Nanobody variants against a bacterial phosphoglycolate phosphatase

The surface this nanobody covers on bacterial phosphoglycolate phosphatase is a patch of helices and loops, with charged and polar side chains and an exposed tryptophan. All structures and binding changes here are computed, not measured.

Target sequence: MPIQIVIFDCDGVMFDTAGINRAYYNRVMTYMGRPEMTEEQFAYVHAHTGDESIAFLFEDERSFREAQAFRQTLDYMEFIPDMVMEPHLKPLIKTLRPRYKTAVVTNRTDTMPAIISEFDLKRDFDMVVTAWDVQNPKPDPEGLIKVLNHFRLSPEEAIYVGDTHVDEAASSAARVTFVAYANPGLNAAYHIHSLDEIRNIVR

Starting nanobody: EVQLVESGGGLVQPGRSLTLSCAASGFAFSLYDMGWYRQAPGKQRELVAAISKSYIEYADSVKGRFTISRDNAKNSIYLQMNSLRPEDTALYYCAAAEDGKPKMYWGQGTQVTVSS

In silico complex, binder last:
Amino acid sequence: MPIQIVIFDCDGVMFDTAGINRAYYNRVMTYMGRPEMTEEQFAYVHAHTGDESIAFLFEDERSFREAQAFRQTLDYMEFIPDMVMEPHLKPLIKTLRPRYKTAVVTNRTDTMPAIISEFDLKRDFDMVVTAWDVQNPKPDPEGLIKVLNHFRLSPEEAIYVGDTHVDEAASSAARVTFVAYANPGLNAAYHIHSLDEIRNIVR
Amino acid sequence: EVQLVESGGGLVQPGRSLTLSCAASGFAFSLYDMGWYRQAPGKQRELVAAISKSYIEYADSVKGRFTISRDNAKNSIYLQMNSLRPEDTALYYCAAAEDGKPKMYWGQGTQVTVSS
């Protein structure tokens, strides 16, 4: 089946977000008069929600409340310029367009427009679906189906590039071919470690 | 436990105004992105307005007529709906999400009916 569209997840595919997540929580650590996080602490906070992370880092009630109050003053938009774009994203898009459609399906909300602006991505994608554009974010297939319906394409004409079980589940439910980025534990038709490998998949 | 409770819906004539409210509890309110959605009979639920700490978005169909606002002290968001039209008739839902997470929280909805 000839592929007509390549659909990308944002976090863990288009961008490595480990650096900004570390910077964000280290700002809280510094404010609270604590050393920067150890690697063990960072591993936890990178994998958990903000509330869980602060509870993990600040076990007593007083420091937890003070840390959460400070976190409310932080502006995530300050950290976006430090996101690390996957080095083959833009070169890949340049070779794909206009022959192939390109789209994003992400569970991000208001930060996705800011990322697009900061990294000059508006012309690189024909469609961007955020969590605000759906009732049910991934692992629900709604976002992927929305992309297919917009372009009047069948699932067999699309590939979806993701890095988590959330992406795997959404792709499977939409019957879209799944390409796993840098995560060998996922069940996928293709496994890649670099976005330039997409050229070999779409033909 | 996350709770979102909408209020302020009702029957109004075209051209009139309503204010919807959503009271939230069970999460660190100011750290969540909040929004209003609506679902007209026979249609998919759609975003009406969204508000985060520094960003506000409106659907094109309501721009200039509706205003979303947020009061962190009262853990509430509001939707001021001016110049109401029959096509604004819908069940209006409050929604909350943490950016990048796979879960959205929903209220039970409040009905707005715009009719002569």

Numbering runs sequentially along each chain, with no antibody scheme. Each step swaps nanobody residues in the working design, the best so far.

Ser54, in CDR2, grazes target Asp75 and Met77. Does p.Ser54Phe leave the target bound more firmly? No, far less firmly, by prediction. No reliable pose emerges, perhaps because the ring is too bulky here. Serine stays.

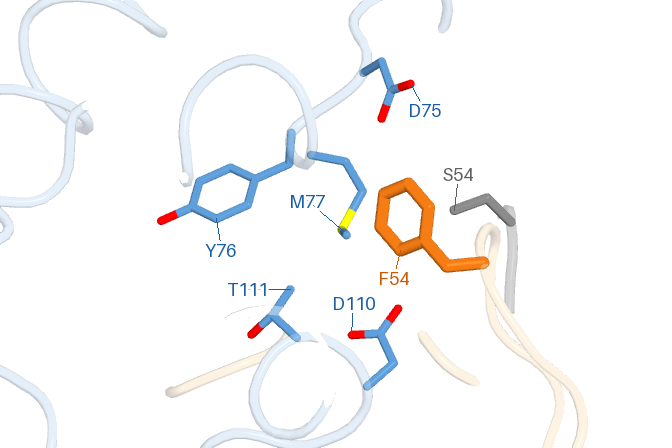
The p.Ser54Phe site, old side chain gray and new orange, with target residues including Asp75 and Met77 in blue. Throughout, dashed lines are the polar contacts of just the one model drawn; a bond that most other predictions lack is treated as absent in the text.

Glu57, in CDR2, lightly brushes target Trp132. Does p.Glu57Met improve, impair or maintain binding? It likely maintains it. Met57 and binder Tyr55 settle against Trp132 while binder Tyr37 and Met104 stop packing there, so gains and losses may cancel. Glutamate stays.

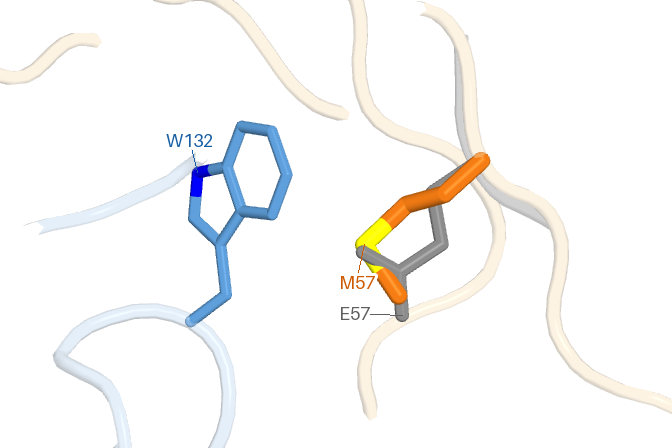
The p.Glu57Met site with target Trp132.

Ala50, in CDR2, rests against target Trp132. What is p.Ala50Leu likely to do to binding? Likely diminish it greatly. The model finds no convincing pose, suggesting that leucine crowds the tryptophan where a methyl group fits. Alanine stays.

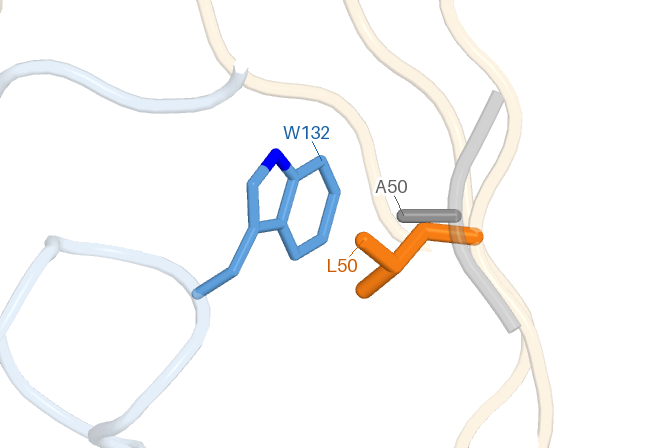
The p.Ala50Leu site with target Trp132.

Gly35, in CDR1, just reaches target Trp132. Would p.Gly35Asn help or hurt the interaction? It is predicted to hurt badly. The pose becomes uncertain; glycine, lacking a side chain, may leave room that the target's ring needs. The swap is dropped.

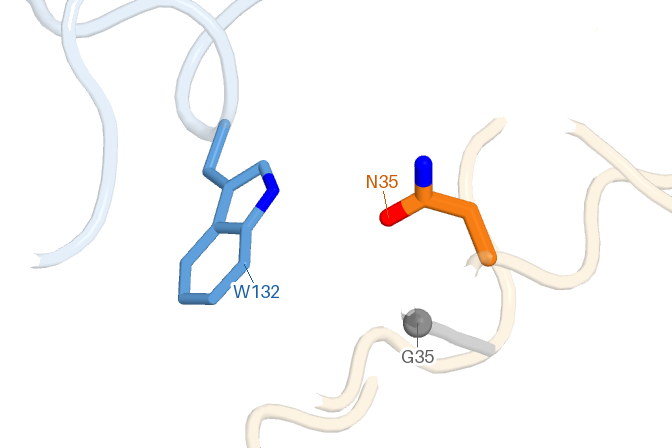
The p.Gly35Asn site with target Trp132.

Asp99, in CDR3, forms a salt bridge with target Arg108 and hydrogen bonds with Thr109 and Thr111, close to the like-charged Asp110. Does p.Asp99Glu hold the target more firmly? No, the predicted hold is far weaker, with no dependable pose. Charge is unchanged, so the extra methylene probably misaligns the hydrogen bonds. Aspartate stays.

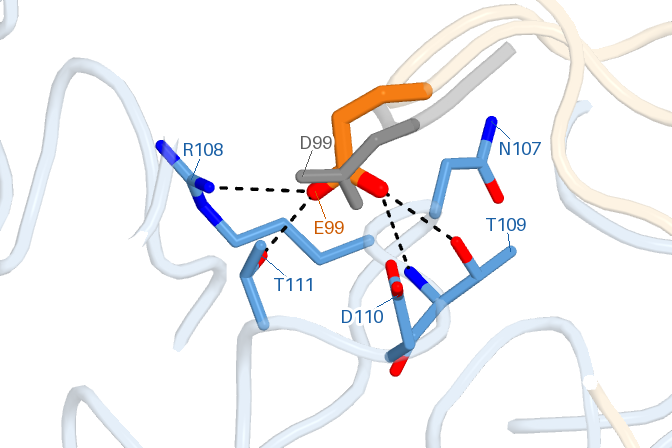
The p.Asp99Glu site with target Arg108, Thr109 and Thr111.

Pro102, in CDR3, skims target Asn107, Pro137, Lys138 and Pro139. Would you estimate that p.Pro102Ile improves, impairs or maintains binding? It likely impairs it severely, and the binder cannot be placed reliably. Proline restricts the backbone, so it may matter more for loop shape than for contact. It is retained.

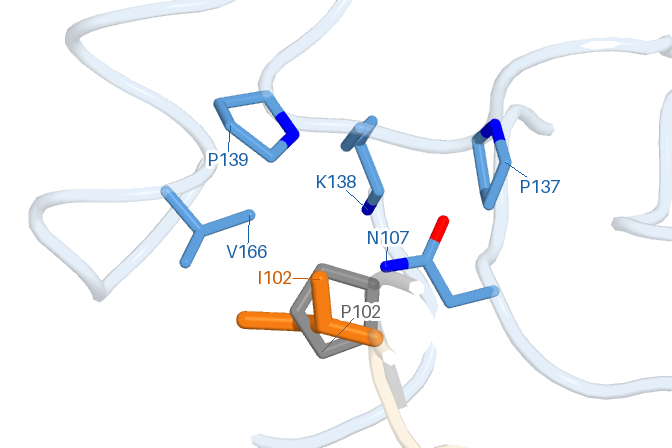
The p.Pro102Ile site with target Asn107, Pro137, Lys138 and Pro139.

Ser30, in CDR1, hydrogen-bonds to target Gln72. What is p.Ser30His likely to do to binding? Likely diminish it. The pose is unresolved; the larger imidazole may be unable to reproduce serine's short-range bond. Serine stays.

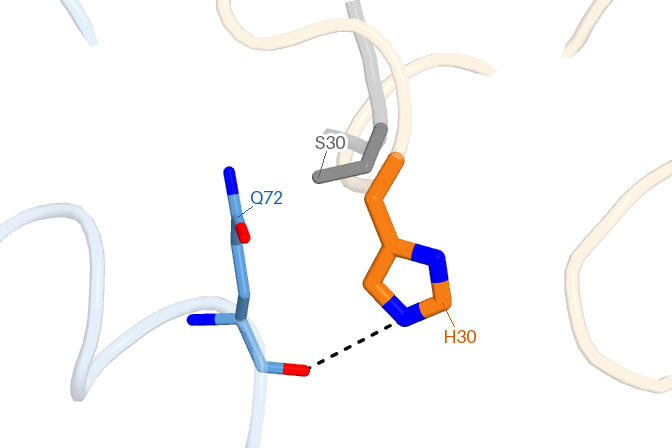
The p.Ser30His site with target Gln72.

In CDR3, Gly100 shares a backbone hydrogen bond with target Asn107, and Lys101 lies against target Thr49. Would p.Gly100Gln/p.Lys101Ser help or hurt? The pair is predicted to help greatly, and enters the working design.

Gln100 keeps the backbone bond and adds packing against target Arg108, while Ser101 makes only glancing contacts. Elsewhere, binder Tyr32 meets target Asp51, binder Asp33 packs against target Thr109, and binder Glu98 hydrogen-bonds to target Thr49. The interface may fit more closely overall, but neither swap can be credited alone.

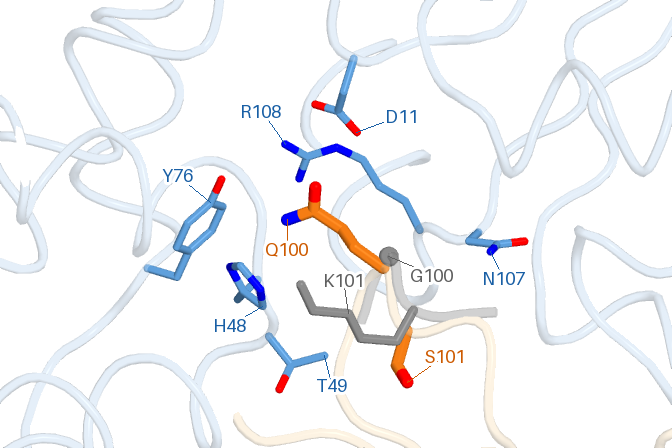
The p.Gly100Gln/p.Lys101Ser sites with target Thr49, Asn107 and Arg108.

The new Ser101 lightly touches target Thr49, Asn107 and Pro137. Does p.Ser101Arg leave the target bound more firmly? No, much less firmly in the model. Arginine hydrogen-bonds to the backbone of target His46 and Ala47 and leans on Ala47. These added contacts do not explain the loss, though a long, positive side chain may be costly to accommodate here. Serine stays.

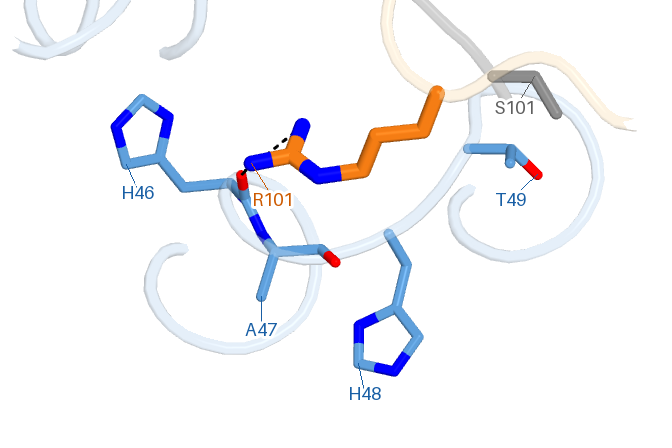
The p.Ser101Arg site with target His46, Ala47 and Thr49.

Binder Pro102 still grazes target Asn107 and Pro137 through Pro139. Does p.Pro102Glu improve, impair or maintain binding? It likely impairs it. Glutamate lies against target Pro139 and Val166, nonpolar partners for a charged group. As with isoleucine, losing proline's rigidity may contribute. Proline stays.

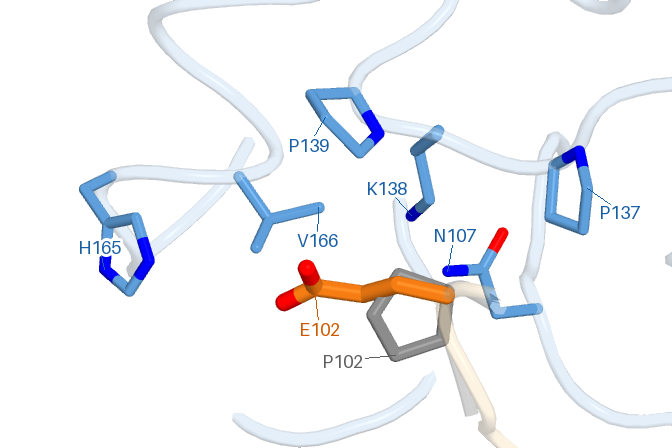
The p.Pro102Glu site with target Pro139 and Val166.

In CDR3, Asp99 bonds to target Arg108, Thr109 and Thr111, while Gln100 contacts target Asn107 and Arg108. What is p.Asp99Asn/p.Gln100Leu likely to do to binding? Likely diminish it sharply, and no trustworthy pose remains. Losing the salt bridge's negative charge, placing leucine among polar neighbours, or both could be responsible. Neither swap is kept.

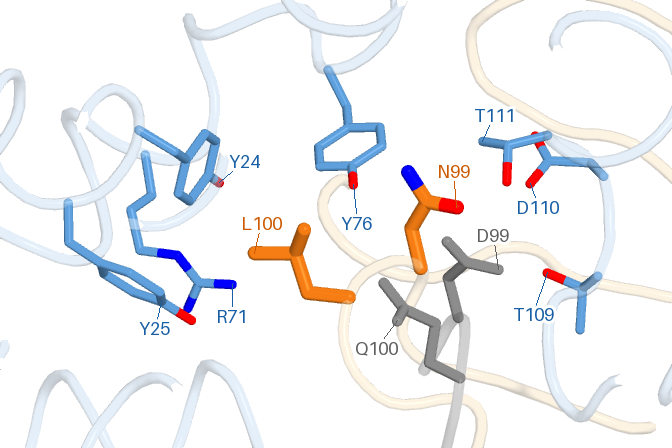
The p.Asp99Asn/p.Gln100Leu sites with target Arg71, Tyr76, Thr109 and Thr111.

Ser52, in CDR2, sits against target Asp110 and hydrogen-bonds to it. Would p.Ser52Asp help or hurt? It is expected to hurt greatly. There is no settled pose, plausibly because a hydrogen-bond donor gives way to a carboxylate that repels Asp110. Serine stays.

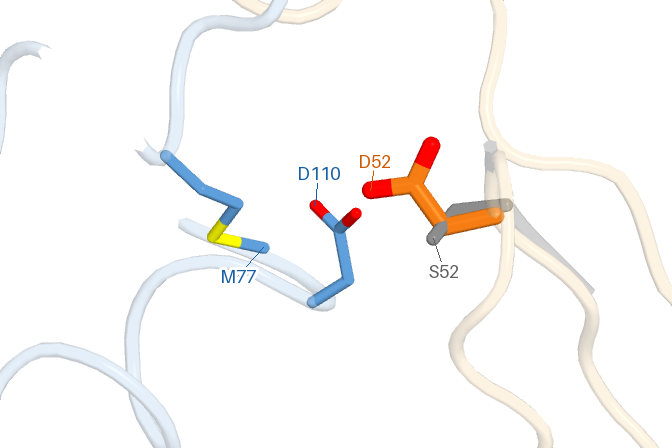
The p.Ser52Asp variant laid onto the earlier design's pose, with target Met77 and Asp110.

Ala97, in CDR3, has no consistent contact with the target. Does p.Ala97Ile give a firmer hold? Yes, predicted binding is firmer, and the swap joins the working design.

Ile97 only brushes target Thr109, Ala131 and Pro137. Binder Glu98 gains packing against target Gly50 but loses its bond to Thr49, and binder Leu47 and Ser54 ease away from target Trp132 and Met77, respectively. These contacts do not clearly explain the gain; the branched side chain may fill space or steady the loop.

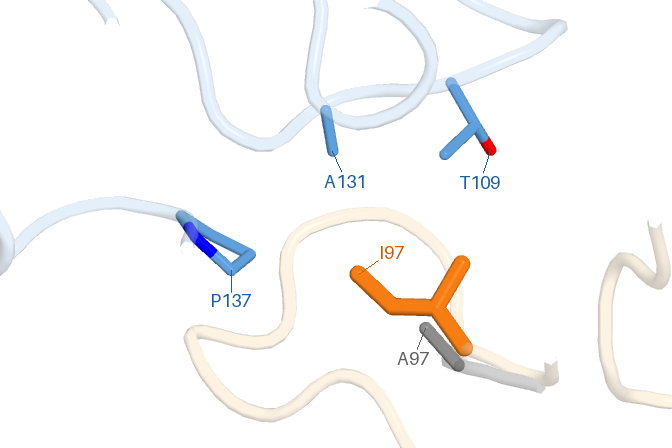
The p.Ala97Ile site with target Thr109, Ala131 and Pro137.

Binder Asp99 retains its bonds to target Arg108, Thr109 and Thr111. In this altered CDR3, does p.Asp99Glu improve, impair or maintain binding? It likely impairs it severely, again leaving no reliable pose. The same result in two backgrounds suggests that this site demands aspartate's shorter reach. Aspartate stays.

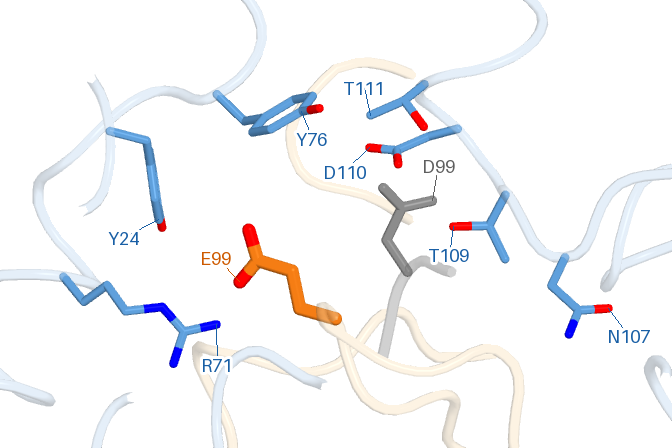
The p.Asp99Glu variant laid onto the earlier design's pose, with target Thr109, Asp110 and Thr111.

Binder Ser30 still hydrogen-bonds to target Gln72. What is p.Ser30Arg likely to do to binding? Likely diminish it greatly, and the binder's placement becomes uncertain. Together with histidine, this suggests that large side chains fit poorly here even when they can hydrogen-bond. Serine stays.

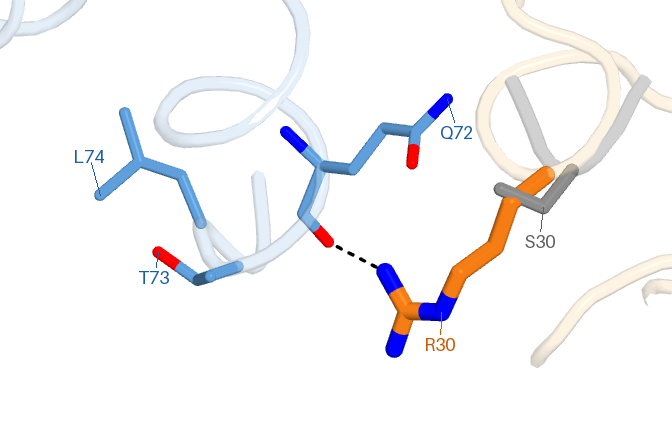
The p.Ser30Arg site with target Gln72, Thr73 and Leu74.

Binder Glu57 now rests against target Trp132. Would p.Glu57Arg help or hurt? It is predicted to help, and is carried forward. Arginine keeps the tryptophan contact and adds a salt bridge with target Asp133. Since neutral methionine also packed there without benefit, the complementary charge is the probable reason.

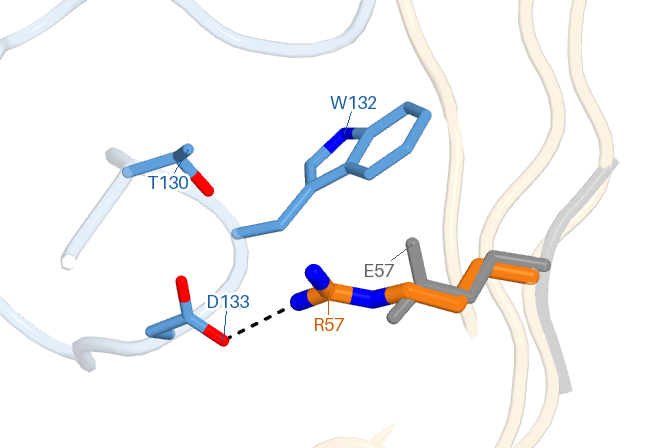
The p.Glu57Arg site with target Thr130, Trp132 and Asp133.

The best design overall carries p.Glu57Arg/p.Ala97Ile/p.Gly100Gln/p.Lys101Ser and is predicted to bind far better than the start, with a confidently modelled interface.

Final nanobody: EVQLVESGGGLVQPGRSLTLSCAASGFAFSLYDMGWYRQAPGKQRELVAAISKSYIRYADSVKGRFTISRDNAKNSIYLQMNSLRPEDTALYYCAAIEDQSPKMYWGQGTQVTVSS

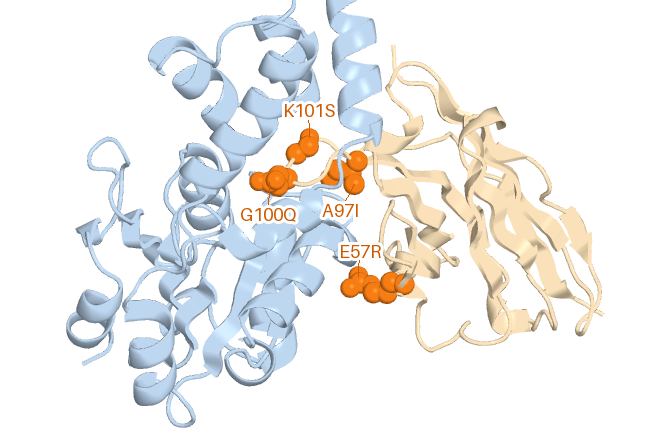
The whole final complex, target pale blue and binder pale orange, with side chains that differ from the start as orange spheres.

The predictions favor a binder that leaves room for target Trp132, with small Gly35 and Ala50, while binder Arg57 flanks the ring and pairs with target Asp133. In CDR3, they favor Asp99 for its bonds to target Arg108, Thr109 and Thr111, supported by nonpolar Ile97, rigid Pro102 and the polar pair Gln100 and Ser101. Small hydroxyl side chains suit binder positions 30 and 52, facing target Gln72 and Asp110.

On the binder, the predictions argue against added bulk at 30, 35, 50 and 54, an acid at 52, a longer acid at 99, arginine at 101 and replacing Pro102. Extra contacts alone are no assurance of better predicted binding: size, reach and charge appear to need matching to each site.